A minibinder for a Bacillus cupin domain

The binder covers a surface made mostly of beta strands on a cupin type-2 domain-containing protein from Bacillus. This surface offers an exposed strand edge beside a hydrophobic patch bordered by charged residues. The first strand of the 86-residue binder pairs with that edge, while its other strands and its helices meet the side chains on either side.

Target sequence: MTTEQKVQELYFPQAKKREWDNGVIQYSTVRGDTEVLISHVPPHTIIEPHEHPEAQIGIVLKGELQMTVGQSTQLLTPLESAYIAPPFVPHGASNLTDEEVIAIDIKRLKDGEEYTAPPTYFLDIFKTRDLLPGMEVTFFLWRTGWSL

Starting binder: RLLAGDVDVDLLVMVVRYDGKLLPTYLIVMVEGDPDPYIYDVDIPGVDDDTSMDEIDDILEDIAEDEDAEWVNDIVEEVLEEVRRR

Structure prediction before any mutation:
Amino acid sequence: MTTEQKVQELYFPQAKKREWDNGVIQYSTVRGDTEVLISHVPPHTIIEPHEHPEAQIGIVLKGELQMTVGQSTQLLTPLESAYIAPPFVPHGASNLTDEEVIAIDIKRLKDGEEYTAPPTYFLDIFKTRDLLPGMEVTFFLWRTGWSL
Amino acid sequence: RLLAGDVDVDLLVMVVRYDGKLLPTYLIVMVEGDPDPYIYDVDIPGVDDDTSMDEIDDILEDIAEDEDAEWVNDIVEEVLEEVRRR
Repeated sequence: MTTEQKVQELYFPQAKKREWDNGVIQYSTVRGDTEVLISHVPPHTIIEPHEHPEAQIGIVLKGELQMTVGQSTQLLTPLESAYIAPPFVPHGASNLTDEEVIAIDIKRLKDGEEYTAPPTYFLDIFKTRDLLPGMEVTFFLWRTGWSL
Repeated sequence: RLLAGDVDVDLLVMVVRYDGKLLPTYLIVMVEGDPDPYIYDVDIPGVDDDTSMDEIDDILEDIAEDEDAEWVNDIVEEVLEEVRRR
């Protein structure tokens, strides 16, 4: 077992690893009606648009990811930008850079609910409130320094 | 691989309430110079399904300002130990 696999098992136990045909490696875990996904997107990789009943919220942790939700496309930058894909709204992504992208997504497994379309699918992480009917979200980011 | 010395650690908490119920909360730990995120399933003290998002923000702000927040510090130390072993 590699050091990476060991760390993932310790901090993300019971994660299921999925390797996609386009080279994306995705780790997922389910707790109750929520799935958390960590995706490693190789350089120059296209994730074709898809849709599903589950609402999905995501943020880029490393790298820059061009994200499309519905007909809107924006570049997501790490730890600054988030997206929301409401139920049944198509969403896709492209890593157009020479670096790997790491993203985390939260997916609500309770599906099929109607929603009121938000004014935008892309957010500053500090302004994220009431984006879908019955959904409230906040991101809280802080930095600390440590001696190694 | 990190160089010896001080490093910045970014901590992100995502809190989502759907249909009046909080989804499981995760603490994401990003260490300067390490390509991998570290993710922990956490419970935020004092937060339940009835806690407003404004109250949750205030609680998280207090935690972020508390250098002695043991549960956060324990997680970060565990992450840094793993990073050192790489």

All structures and outcomes here are computed, not measured. Each round applies one or two swaps to the reference, meaning the best design so far.

1. V15P replaces a first-strand valine that rests against target T138 and shares a backbone hydrogen bond with it. With V15P in place, predicted binding is weaker than for the reference. Both interactions persist in the model, so the contacts do not explain the loss. Proline lacks an amide hydrogen and may strain the strand pairing.

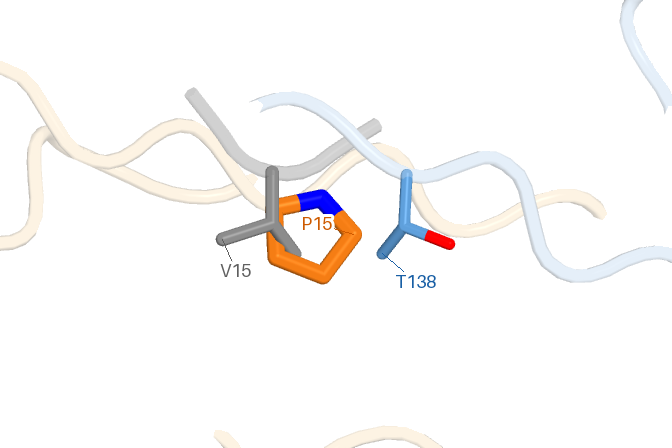
V15P beside target T138, with the old side chain gray, the new one orange and the target's residues blue. Only one of the repeated predictions is pictured each time, with dashes for its possible hydrogen bonds; the text goes by what most predictions agree on, which may be fewer bonds.

2. M14W enlarges a first-strand residue touching target I106 and F139, and P35W replaces a loop proline that grazes target K62 and I102. Grafting both onto the reference loosens its modelled grip. Binder W14 adds target I59 and I104, binder W35 meets target A55 and I84, and the binder shifts, losing contacts elsewhere. Either ring may be too bulky for the original fit.

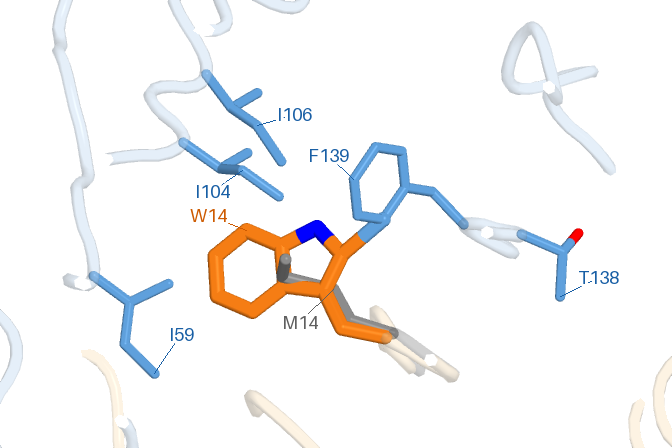
M14W among target I59, I104, I106 and F139, with the old binder laid onto the new pose.

3. M14I and V16I alter one face of the first strand, where the methionine touches target I106 and F139 and the valine touches target I57, M135 and V137. Swap them in and the design is predicted to bind more strongly, so both carry forward. Binder I14 keeps the same partners, while I16 trades target I57 for I106. Isoleucine favors strands and plausibly fits this hydrophobic patch better, though neither swap is tested alone.

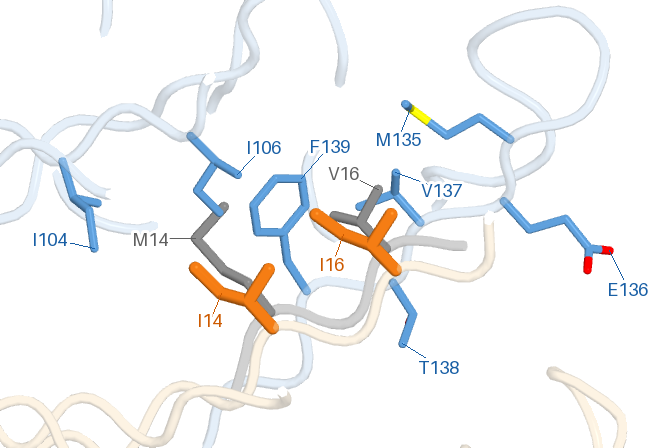
M14I and V16I near target I106, M135, V137 and F139.

4. M30F changes a second-strand methionine lying against target L61 and K62. This variant's computed affinity is lower than the reference's. The ring contacts target L61 and L79, but binder D10, L12 and I28 lose target L79, I59 and I104, respectively. A rigid ring may disturb neighbors that flexible methionine accommodates.

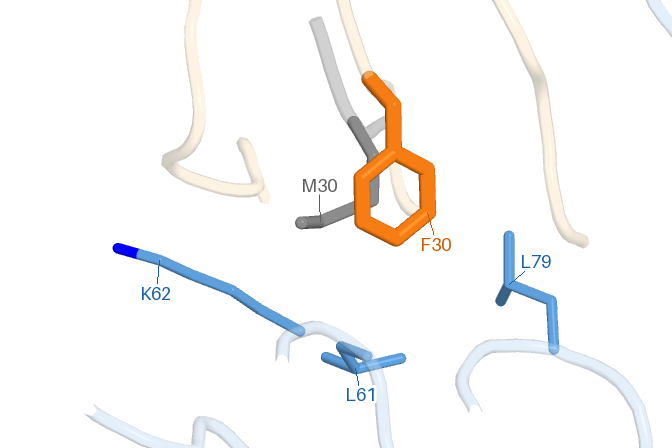
M30F beside target L61, K62 and L79.

5. I28D replaces a second-strand isoleucine nestled against target L61 and I104. If it is engineered in, the target is expected to find the binder a far looser partner. The aspartate only brushes L61, the binder shifts, and neighboring contacts disappear. Placing a short, charged side chain on a hydrophobic surface is the likely cost.

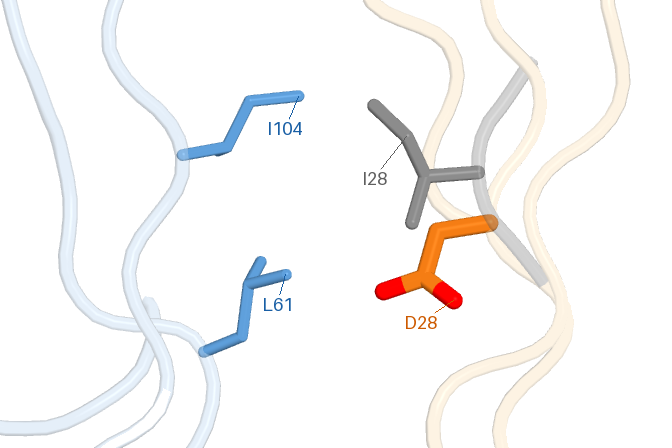
I28D beside target L61 and I104.

6. D8L and Y18D lie toward opposite ends of the first strand, where the aspartate touches target R143 and the tyrosine touches target R108 and M135. With both in place, predicted binding is stronger, and this design becomes the reference. Binder L8 still meets R143, while binder D18 forms a salt bridge with R108. That charge pairing is a plausible source of the gain, although the leucine may contribute.

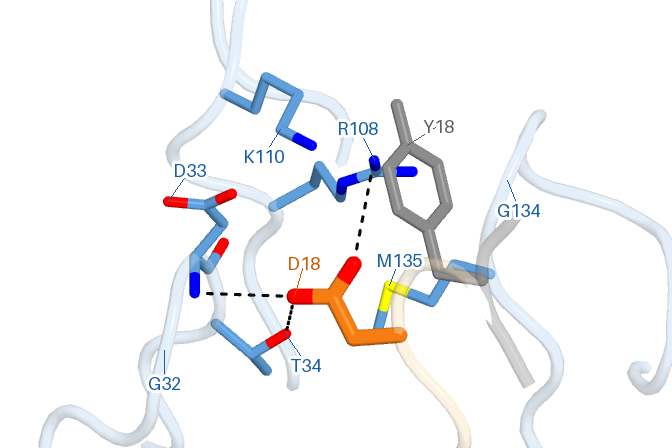
Y18D near target R108, K110 and M135.

7. L8Q replaces the new leucine beside target R143, and Y38P replaces a third-strand tyrosine that skims target Y11. Grafting them onto the reference leaves its modelled grip about the same, and neither is kept. Binder Q8 only grazes target R143 and T144, and binder P38 has no lasting contact. Both side chains appear peripheral.

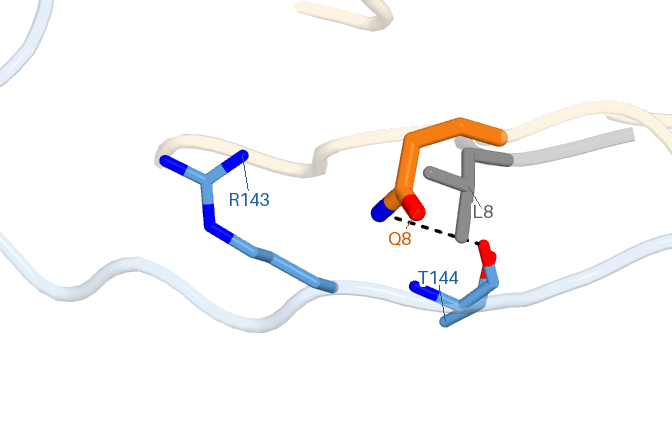
L8Q beside target R143 and T144.

8. L11I changes a first-strand leucine that leans on target W142 and hydrogen-bonds to its backbone. Swap it in and the design is predicted to bind much like the reference, which stands. Isoleucine preserves both interactions, suggesting that either branching pattern suits the tryptophan's flat face.

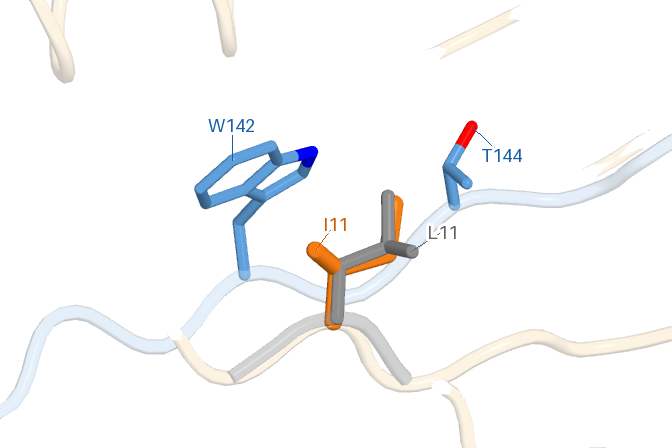
L11I beside target W142 and T144.

9. I16A shortens the side chain touching target I106, M135 and V137, while L23F enlarges a loop residue against target T34. The variant's computed affinity is lower than the reference's. Binder A16 retains only V137, and binder F23 reaches target I106, R108 and M135. The ring's new contacts probably fail to make up for the lost isoleucine, but the two effects cannot be separated.

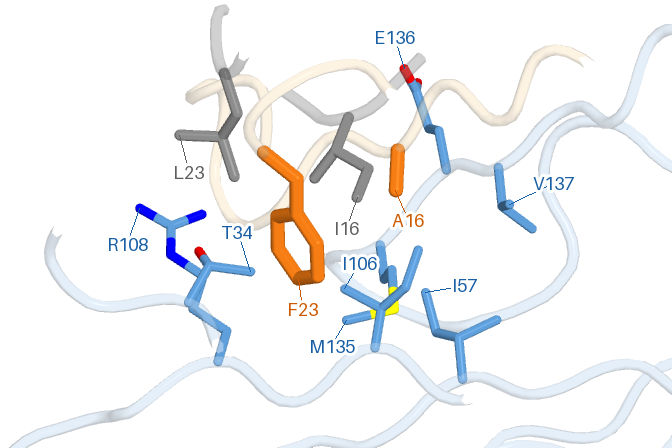
I16A and L23F near target T34, I106, R108, M135 and V137.

10. R17K changes a first-strand arginine joined to target E136 by both a backbone hydrogen bond and a salt bridge. With lysine engineered in, the target is expected to find an essentially unchanged partner, so arginine stays. The backbone bond survives and the salt bridge goes, suggesting that this charge pair adds little.

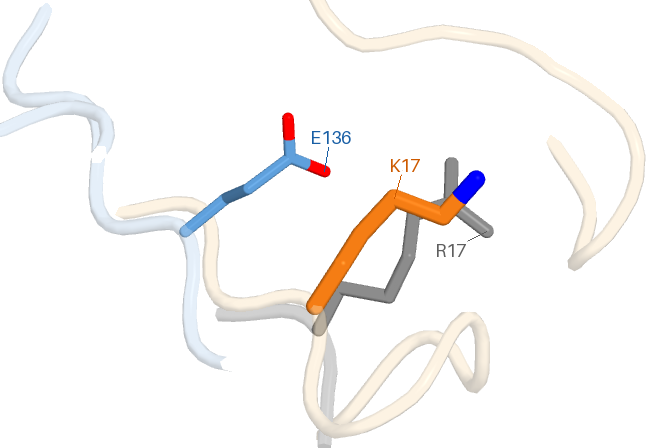
R17K beside target E136.

11. L11F and I28W put aromatic rings where the leucine meets target W142 and the isoleucine meets target L61. With both in place, predicted binding is weaker than for the reference. Binder F11 adds target T144 and binder W28 adds target I38 and I104, while binder E77 loses target W146. Touching more residues need not mean fitting better, and either ring may crowd the interface.

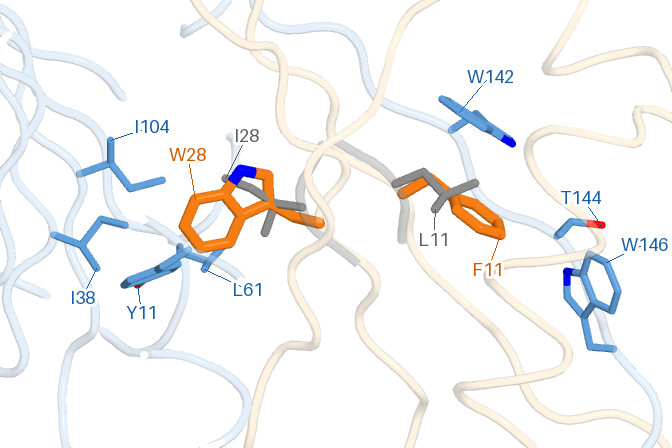
L11F and I28W with target I38, L61, I104, W142 and T144.

12. L8K and L23I replace leucines that contact target R143 and T34, respectively. Grafting them on leaves the modelled grip about the same, and the reference stands. Binder K8 lightly brushes target T144 and G145, while binder I23 settles against target R31. Both positions seem to tolerate some variation.

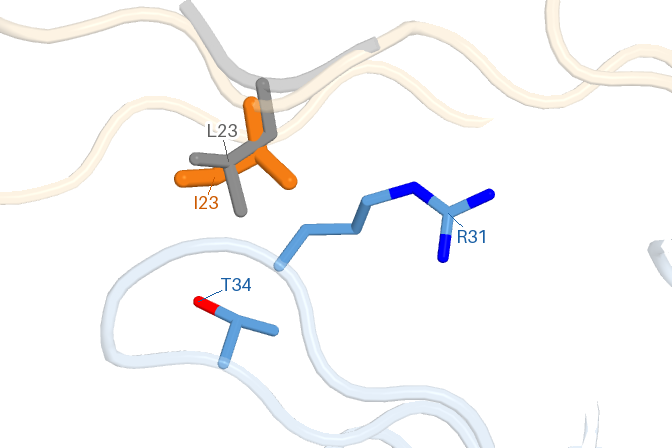
L23I near target R31 and T34.

13. Y26F removes the hydroxyl from a second-strand tyrosine touching target F12 and V36. Swap it in and the design is predicted to be a stronger binder, becoming the reference. Binder F26 keeps only V36, but binder L12, D18 and I28 gain target I59, M135 and I104, respectively, as L12 loses target F139. The less polar ring may let the sheet settle better onto the hydrophobic patch.

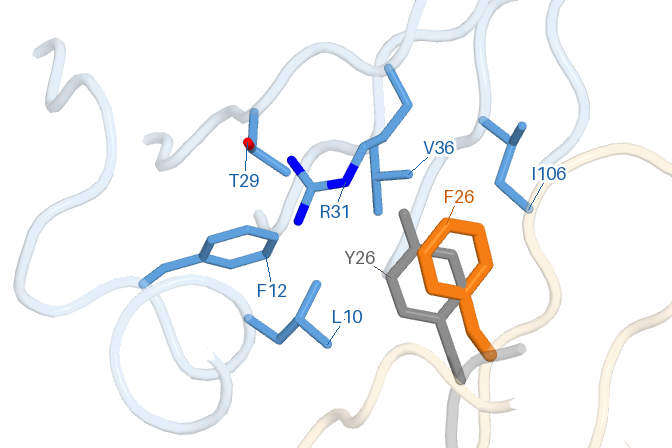
Y26F near target F12, R31, V36 and I106.

14. I16V trims the isoleucine touching target I106, L131, M135 and V137, and P37T replaces a loop proline resting on target L61 and I102. This variant's computed affinity is far lower than the reference's. Binder V16 loses I106 and L131, and binder T37 only skims target V7, L61 and K62. Thinner hydrophobic packing at two sites probably explains the drop, though each swap's share is unknown.

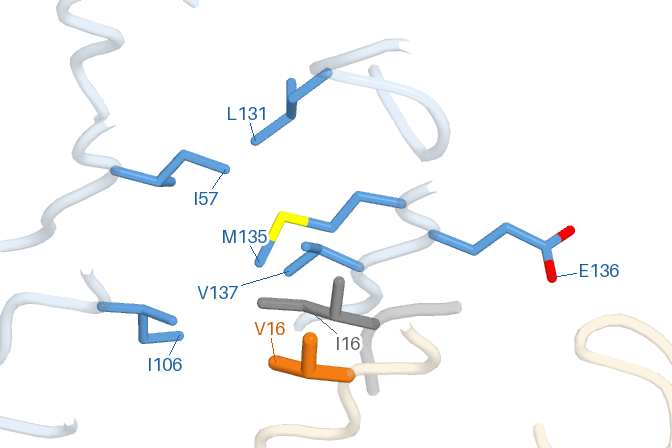
I16V among target I106, L131, M135 and V137.

15. V7P replaces a first-strand valine that hydrogen-bonds to the backbone of target W146 and touches target L148, while D41P replaces a third-strand aspartate salt-bridged to target R31. If both are engineered in, the target is expected to find a looser partner. Binder P7 makes no stable contact, and binder P41 touches R31 without the charge pair. A frayed strand end, the missing salt bridge or both could be responsible.

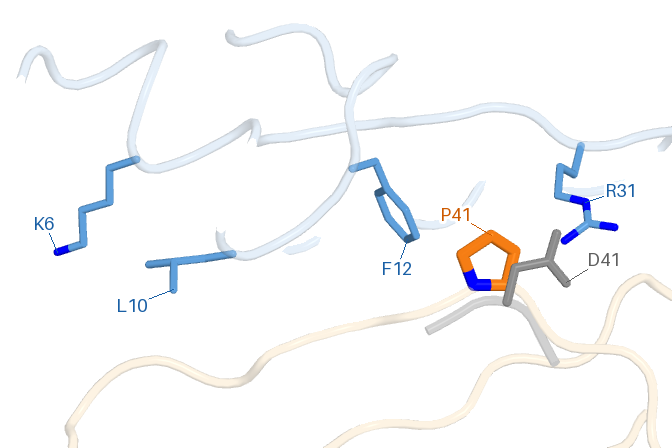
D41P near target L10, F12 and R31.

16. E32D shortens a binder loop residue that has no persistent contact with the target. With E32D in place, predicted binding is about the same as for the reference, and the swap is not kept. The aspartate also stays clear of the target, which likely explains the indifference.

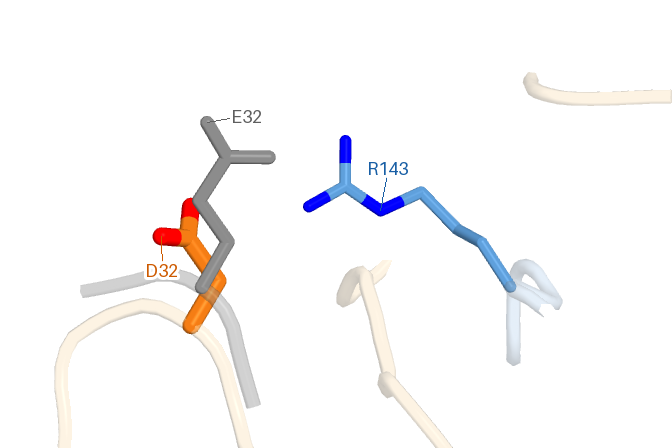
E32D shown with target R143.

The best design is the reference from round 13, carrying D8L, M14I, V16I, Y18D and Y26F. It is predicted to bind far better than the starting binder, and its interface is modelled with confidence.

Final binder: RLLAGDVLVDLLVIVIRDDGKLLPTFLIVMVEGDPDPYIYDVDIPGVDDDTSMDEIDDILEDIAEDEDAEWVNDIVEEVLEEVRRR

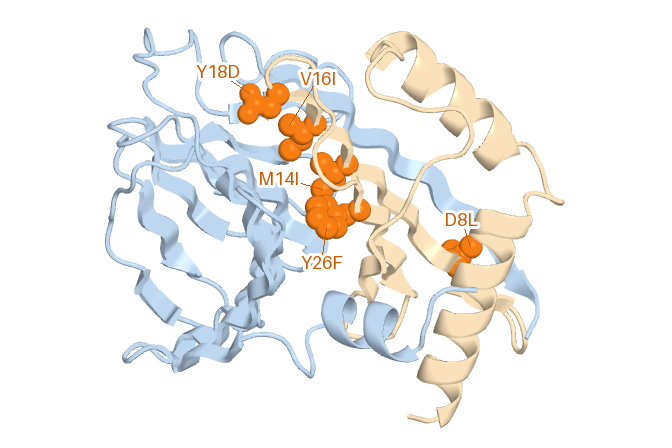
The final complex, with the target pale blue, the binder pale orange and the side chains that differ from the start as orange spheres.

The predictions favor a binder whose first strand pairs continuously with the target's edge, with the odd-numbered binder positions from 7 to 17 hydrogen-bonding to the backbone from target W146 back to E136. The binder's helices cover target F140, W142 and W146, although no round tests them.

The favored side chains over the hydrophobic patch are nonpolar and closely sized. They are isoleucines at binder positions 14 and 16, facing target F139, I106, M135 and V137, phenylalanine at 26 against target V36, and binder I28, M30 and P37 around target L61. At the rim, acidic residues appear to suit the target's basic ones, with binder D18 meeting target R108 and K110 and binder D41 meeting target R31. Binder positions 8, 17, 32 and 38 tolerate some change, and 11 takes leucine or isoleucine.

The predictions disfavor proline in the pairing strand, an acidic residue at binder position 28 and phenylalanine at 30. Less certainly, because the evidence comes from paired swaps, they also disfavor shrinking position 16, replacing P37, and placing large rings at 11, 14, 28 or 35.